# Design review: a minibinder against RNA polymerase Rpb6

The surface under review on Rpb6, a subunit shared by the eukaryotic nuclear RNA polymerases, comprises a long helix, the start of a second helix, a β-strand and adjoining loops. It mixes nonpolar side chains with polar and charged ones. The binder has 65 residues.

Target sequence: MGGGEDPDNADPNDDNVVVSGDASAAAAAREAAKNTVTSEKDKKVPNDKRTTTPYMTKYEKARVLGTRALQISGNAPVLIDVEGMTDPLQIAAKELQEKKIPLVVRRYLPDGFYEDWTCEELLT

Starting binder: QSELPFDDFNFGNVKLLPLIDSGILTEEMMEKYGFKSLDEMIEKFAKVYIKKMPKSFEEFVKEFR

The predicted pose of the binder on its target:
């Protein structure tokens, strides 16, 4: 039986899955997560060891703006003063400028290791 | 480090993750626009944005339909 994660489950979408109740679903999720965790968590570059550019790339900016605009269009809370803006893409662009977009950019390196960069810390 | 894999000429393999749960797209939103996953939806937006920056959200979503 699979799905979900227990307190002792490592993660199917990694560390933010919390085991909360269904033991049978959690057991299956743990088995799948064990295989994933070995290949995923062990590949994270610690924040103080990151070597890629501290600047947000054009592709990353496009993906961030697109994702946030879609979230805002779906009534996600806006994290800035919209000042009369109604267009979700315009709002997302302002959020990016103010470093308020709550997304992490995960960069997969050629060797399979990855770096996590927040939209707040990436330079534009 | 002039040969970093992530610059404007090397897009790299990038995934977006939520920092907090607020603002996460729902399954209802993915069904509304006909996408199977968040990654697919984001990738399509990025391709539209890079090719021709839309002037509004309405212009952007027309590329999905």
């Amino acid at each position: 039986m699979g799905g979900g994660e227990d307190p002792d489950n490592a993660d199917p979408n990694d560390d933010n899955v919390v085991v909360s109740g269904d033991a049978s679903a959690a057991a299956a999720a743990r088995e799948a997560a064990k295989n994933t965790v070995t290949s995923e968590k062990d590949k994270k570059v610690p924040n103080d060891k990151r070597t890629t550019t501290p600047y947000m790339t054009k592709y990353e900016k496009a993906r961030v703006l697109g994702t946030r605009a879609l979230q805002i269009s779906g009534n996600a809370p806006v994290l800035i003063d919209v000042e009369g803006m109604t267009d979700p893409l315009q709002i997302a662009a302002k959020e990016l400028q103010e470093k308020k977009i709550p997304l992490v950019v995960r960069r997969y390196l050629p060797d399979g290791f990855y770096e996590d960069w927040t939209c707040e810390e990436l330079l534009t | 480090q002039s040969e970093l894999p992530f610059d404007d000429f090397n897009f790299g393999n990038v995934k977006l993750l939520p920092l907090i749960d607020s603002g996460i797209l729902t399954e209802e939103m993915m069904e509304k626009y006909g996408f199977k996953s968040l990654d697919e939806m984001i990738e399509k937006f990025a391709k539209v944005y890079i090719k021709k920056m839309p002037k509004s959200f309405e212009e952007f979503v027309k590329e999905f339909r």

Every structure and binding verdict here comes from prediction, with nothing measured. Each trial applies script-chosen replacements to the baseline, meaning the best design so far.

## Trial 1: L17I and A46V

L17I with A46V is a predicted gain for binding. The starting binder cannot be placed reliably on the target, but this variant can. Binder Ile17 pairs its backbone with target Val104 and rests against Val104 and Arg106. In binder helix 2, Val46 meets target Tyr59, Ala62 and Arg63. Isoleucine suits strands and valine adds nonpolar bulk, so either could help. Both enter the baseline.

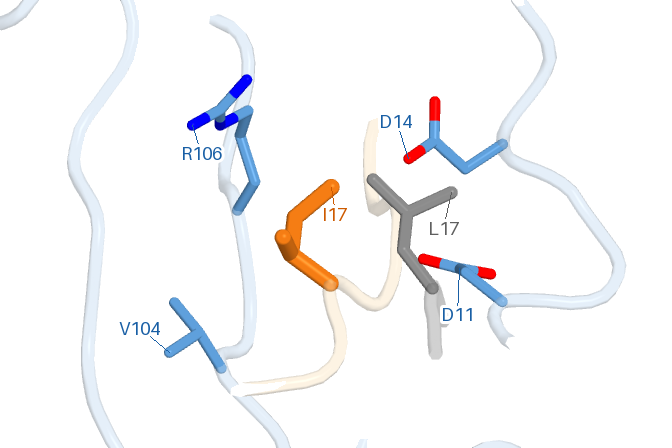
L17I near target Val104 and Arg106, with the old side chain gray, the new one orange and target residues blue. Each close-up shows one of several predicted models, with close polar atoms joined by dashes; the text counts only contacts that most of the models share.

## Trial 2: L16R and F57I

The expected effect of L16R and F57I on affinity is detrimental. In the baseline, binder Leu16 lies against target Arg63, Val64, Thr67 and Val105, while binder Phe57 covers target Ala69, Leu70, Ser73 and Pro88. The variant has no dependable placement, perhaps because it buries a charge near target Arg63, removes an aromatic ring, or both.

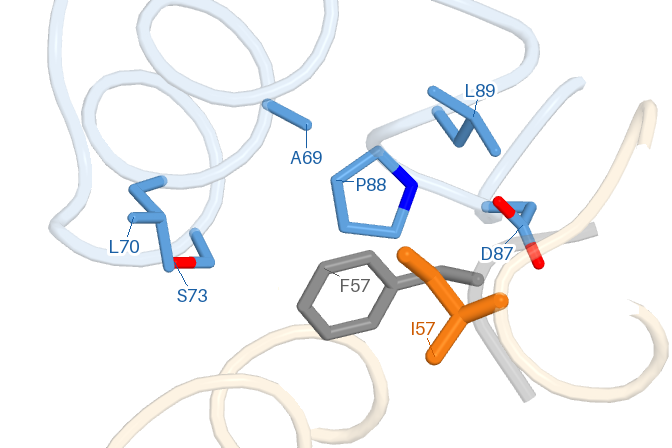
F57I beside target Ala69, Leu70, Ser73 and Pro88.

## Trial 3: I42R and F57N

With I42R and F57N, the binder likely ranks below the baseline. Binder Ile42 normally touches target Thr67 and Leu70, next to the patch under binder Phe57. Both replacements put polar groups at hydrophobic contacts, which may explain why the binding position becomes uncertain.

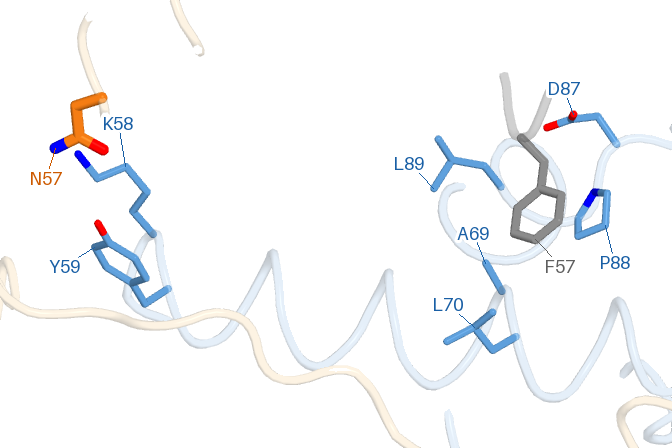
F57N, laid onto the baseline pose, near target Ala69, Leu70 and Pro88.

## Trial 4: F45L and F57L

F45L with F57L is predicted to destabilize the complex. In the baseline, binder Phe45 covers target Leu65, Gly66 and Leu89. Leucine keeps both positions hydrophobic, yet no reliable arrangement emerges, suggesting that ring size or shape matters at one or both.

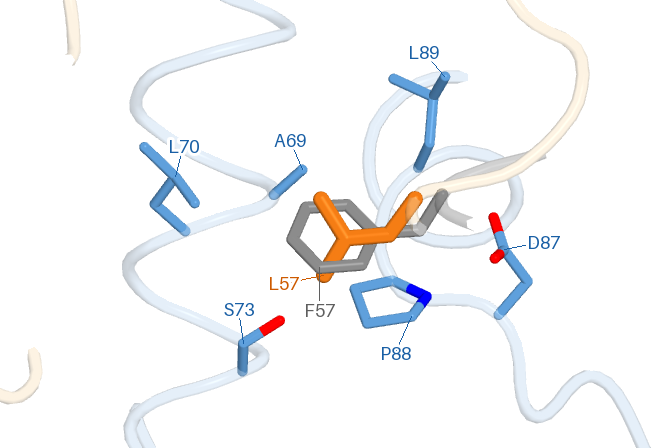
F57L with target Ala69, Leu70, Asp87 and Pro88.

## Trial 5: L19N and M41Y

If the binder takes on L19N and M41Y, its engagement with the target will likely be greatly enhanced. Binder Tyr41 keeps methionine's contact with target Leu70, lies over Gly66 and hydrogen-bonds to that glycine's backbone. Glycine leaves a helix backbone accessible, which plausibly suits a flat ring with a hydroxyl.

Binder Asn19 gives up leucine's contacts with target Pro102 and Val104, and binder Asp8 loses its salt bridge to target Lys58. Tyrosine is thus the likelier cause, although it is not tested alone. Both replacements are carried forward.

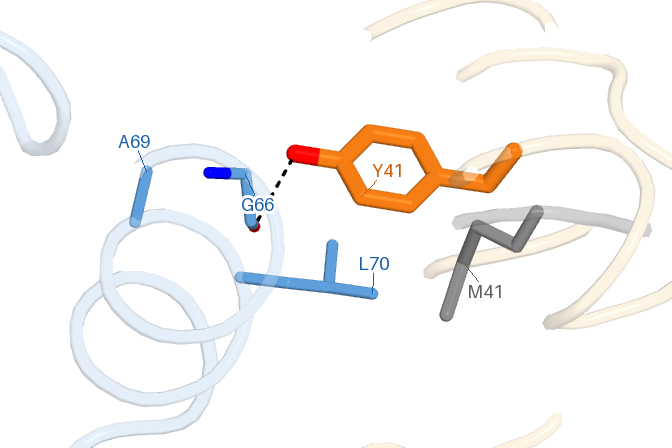
M41Y beside target Gly66, Ala69 and Leu70.

## Trial 6: Y49V and F57P

Y49V with F57P is a large predicted loss for binding. Valine may not reach target Ala62 and Leu65 as binder Tyr49 does. Proline lacks both an aromatic ring and an amide hydrogen, which binder Phe57 probably uses in its backbone bond to target Asp87. The variant cannot be positioned with confidence.

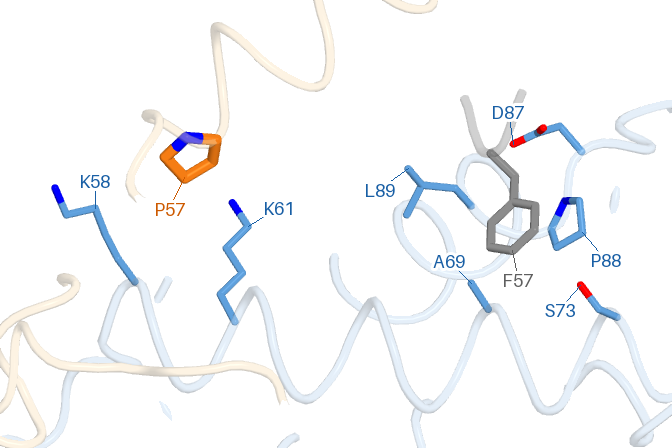
F57P, laid onto the baseline pose, near target Ala69, Asp87 and Pro88.

## Trial 7: Y41V and K55Y

The computed effect of Y41V and K55Y on affinity is strongly detrimental, and no clear binding position remains. Binder Lys55 only grazes target Asp87, Leu89 and Gln90. Suspicion therefore falls more on Y41V, since valine cannot reproduce the hydrogen bond to target Gly66.

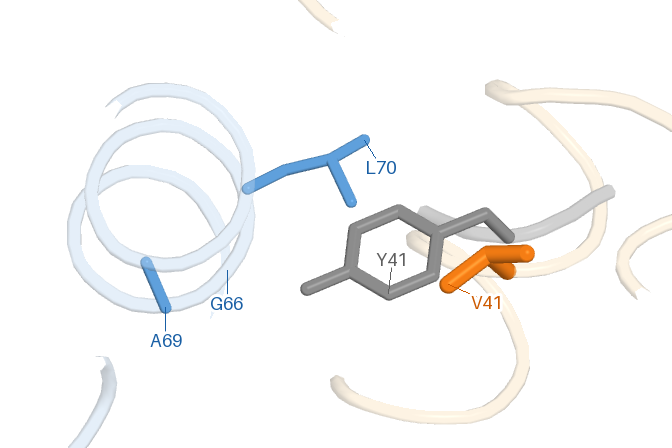
Y41V, laid onto the baseline pose, with target Gly66, Ala69 and Leu70.

## Trial 8: D8E, Y41F and F45A

With D8E, Y41F and F45A, the binder likely ranks far below the baseline. Binder Glu8 loses aspartate's hold on target Lys58. Binder Phe41 still covers target Gly66 and Leu70 but makes no hydrogen bond, and binder Ala45 abandons target Ala62, Leu65 and Leu89. The binder also shifts, so the causes are hard to separate.

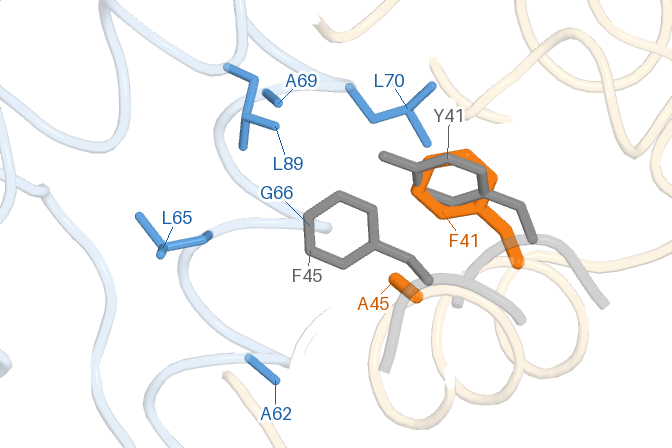
Y41F and F45A among target Ala62, Leu65, Gly66, Leu70 and Leu89.

## Trial 9: E3L, K15R and N19K

Together, E3L, K15R and N19K stabilize the modelled complex. Binder Lys19 restores the backbone bond to target Pro102 and lies along Pro102, Leu103 and Val104, plausibly securing the end of the strand pairing. Binder Arg15 keeps the backbone bond to target Arg106 but loses contact with Tyr108, and binder Leu3 makes no lasting contact. All three join the baseline.

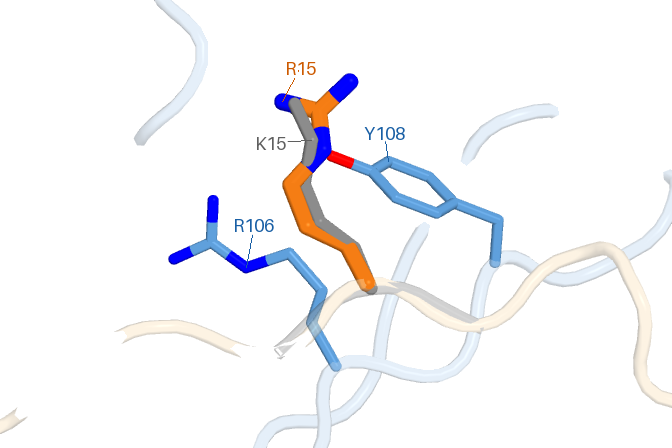
K15R beside target Arg106 and Tyr108.

## Trial 10: L16T and F57Y

With L16T and F57Y in place, target engagement will likely be severely impaired. The variant has no trustworthy placement. Threonine offers less nonpolar surface to target Val64 and Val105, while the added hydroxyl may fit poorly near target Ala69 and Pro88. Either could be responsible.

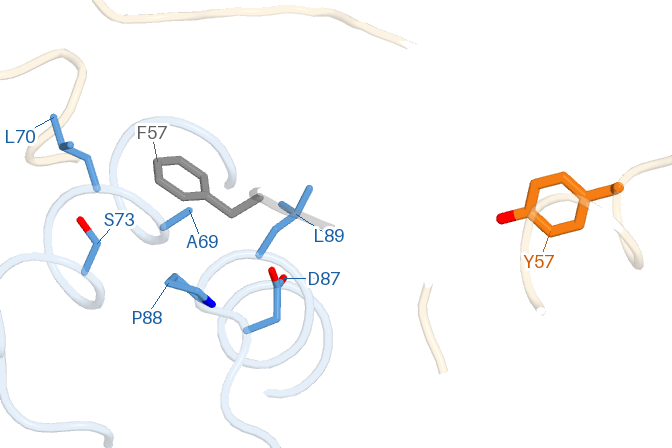
F57Y, laid onto the baseline pose, near target Ala69, Asp87 and Pro88.

## Trial 11: F9H and P18F

F9H with P18F is predicted to be about binding-neutral. Binder Phe18 keeps proline's contact with target Leu103 and adds Thr67, Gln71 and Ile101. However, binder Leu16 loses target Thr67, binder Lys19 loses target Leu103, and F9H removes a faint contact with target Tyr59. Gains and losses may cancel, and the baseline stays.

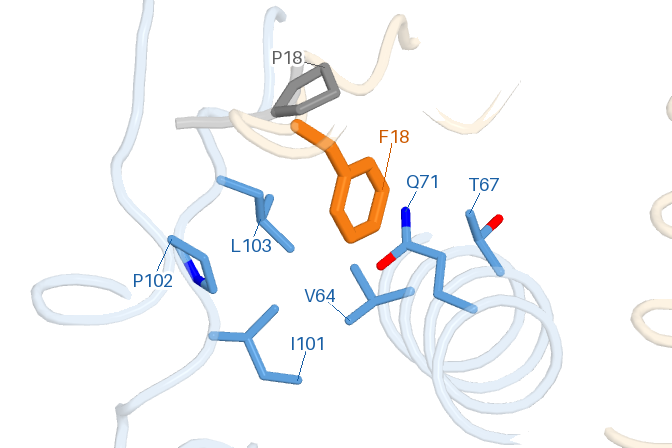
P18F among target Thr67, Gln71, Ile101 and Leu103.

## Trial 12: I17S and V46I

The expected effect of I17S and V46I on affinity is detrimental. Binder Ser17 retains the backbone bond to target Val104 but no longer leans on Arg106, whereas binder Ile46 touches the same residues as valine. Serine's small size and weaker strand preference are a plausible cause, though crowding by isoleucine is not excluded.

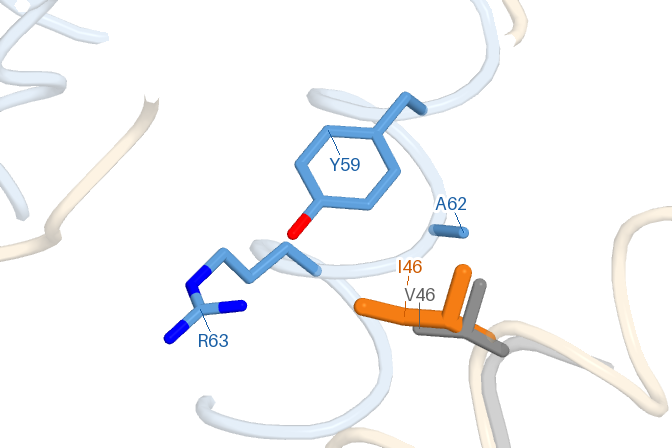
V46I beside target Tyr59, Ala62 and Arg63.

## Trial 13: D39N and I50E

With D39N and I50E, the binder likely ranks above the baseline. Binder Ile50 only brushes target Tyr59 and Ala62, whereas Glu50 hydrogen-bonds through its backbone to target Lys58. Binder Tyr49 gains target Lys58 and Lys61, and binder Met53 gains target Leu65. An acidic residue may suit this basic end of the target helix, although no salt bridge appears. Binder Asn39 has no stable target contact. Both replacements are kept.

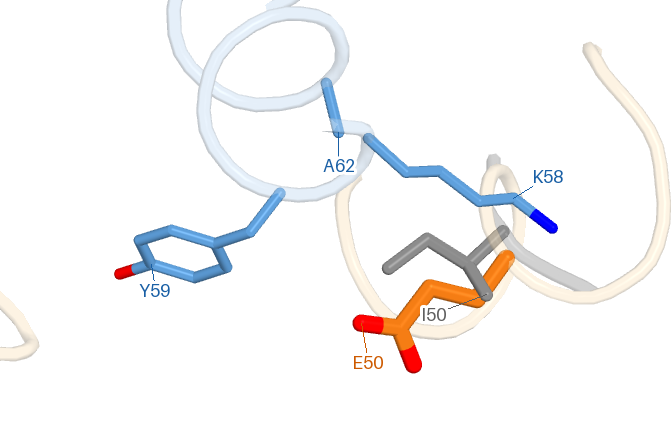
I50E near target Lys58, Tyr59 and Ala62.

## Trial 14: N10G and M30L

N10G with M30L is predicted to destabilize the complex. Binder position 10 holds no target contact before or after, and binder Leu30 only skims target Leu70, so direct contacts explain little. Among other rearrangements, binder Phe35 loses target Leu70 and binder Ile42 loses target Thr67, hinting at an indirect effect.

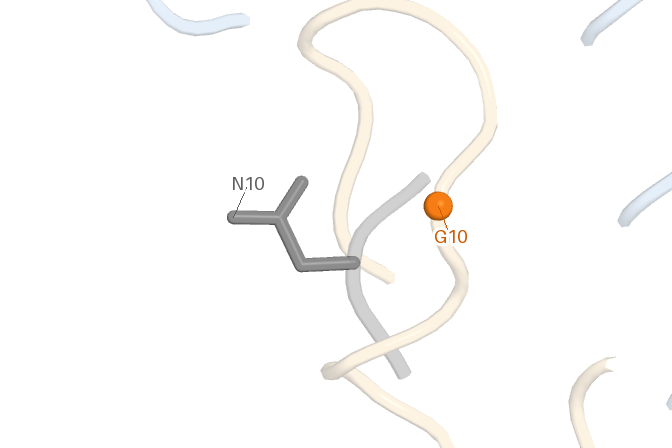
N10G, with the old binder laid onto the new pose and no target residue close enough to draw.

## Trial 15: N10G and Y41F

If the binder takes on N10G and Y41F, its engagement will likely be sharply impaired. Binder Phe41 still touches target Leu70 but loses both the packing and the hydrogen bond at Gly66. N10G also appears in the milder loss of trial 14, which points toward the missing hydroxyl without isolating it.

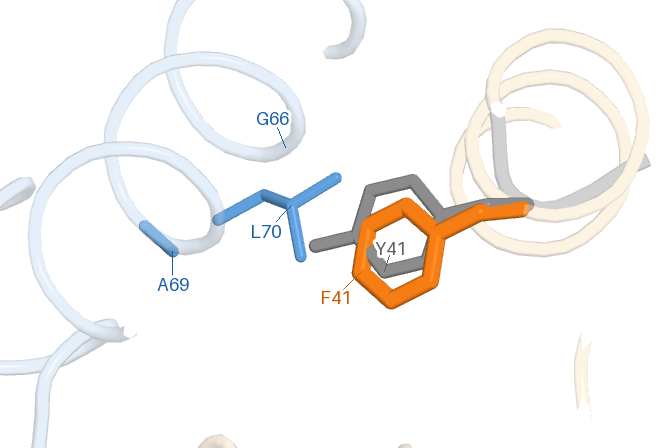
Y41F beside target Gly66, Ala69 and Leu70.

## Trial 16: S2N, F11K and S22Y

The combination of S2N, F11K and S22Y is a predicted loss for binding. Binder Lys11 still touches target Tyr59 but lacks phenylalanine's backbone bonds to Tyr59 and Arg63. Binder Tyr22 trades target Gln71 for Ala76, Pro77 and Pro102, while binder position 2 stays unengaged. The binder shifts and its Ile20 leaves target Leu79, possibly to accommodate the new ring.

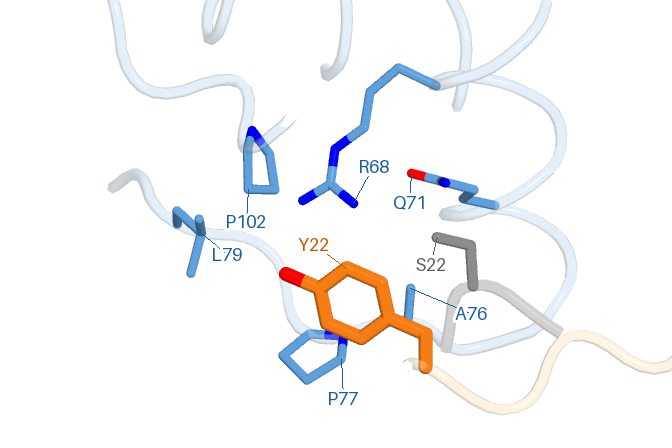
S22Y among target Gln71, Ala76, Pro77 and Pro102.

## Trial 17: M29A, Y41E and E50M

The computed effect of M29A, Y41E and E50M on affinity is strongly detrimental, and the binder's placement becomes unreliable. M29A shortens a side chain that reaches target Leu70 and Gly74, Y41E substitutes a charge for the ring over target Gly66, and E50M removes the acid near target Lys58. Any of these could contribute.

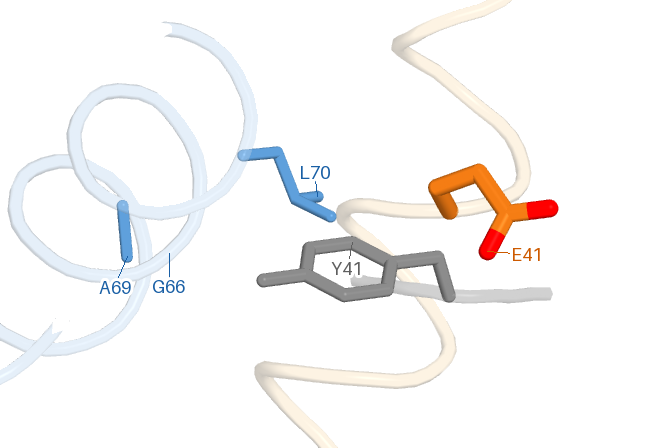
Y41E with target Gly66, Ala69 and Leu70.

## The resulting design

The best design comes from trial 13 and is predicted to bind far better than the start, with a confidently modelled interface. It carries E3L, K15R, L17I, L19K (by way of asparagine), D39N, M41Y, A46V and I50E.

Final binder: QSLLPFDDFNFGNVRLIPKIDSGILTEEMMEKYGFKSLNEYIEKFVKVYEKKMPKSFEEFVKEFR

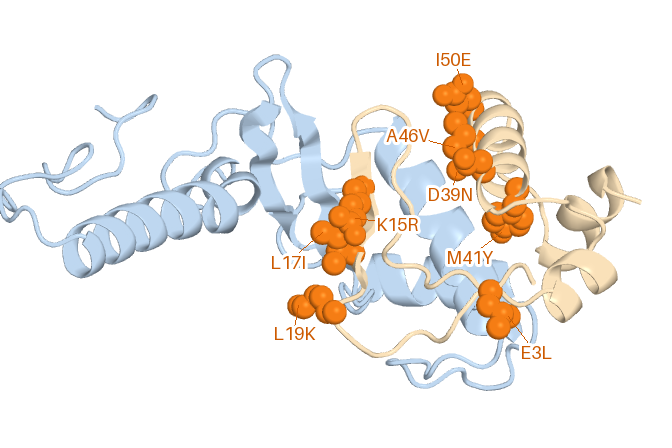
The final complex, with the target pale blue, the binder pale orange and side chains that differ from the start as orange spheres.

## What Rpb6 wants from a binder

Because every trial combines replacements, single-position preferences are inferences. On the target's helices, the predictions favor aromatic cover. The best-supported choices are binder Tyr41, hydrogen-bonded to target Gly66, and binder Phe57, against target Ala69 and Pro88. Every variant replacing either fares worse, even with a similar ring. Binder Phe45, Val46 and Tyr49 fill out the patch around target Ala62, with binder Glu50 beside target Lys58.

Along the target's strand, the predictions favor backbone pairing from binder positions 13, 15, 17 and 19 to target Tyr108, Arg106, Val104 and Pro102, respectively. On the binder, hydrophobic Leu16, strand-forming Ile17 and long-chained Lys19 appear to support that pairing.

The predictions argue against polar residues at binder positions 16, 17 and 42, smaller side chains at 45 and 49, and glycine at 10. Extra rings at binder positions 18 and 22 reach more of the target, but bring no predicted benefit in the combinations tried.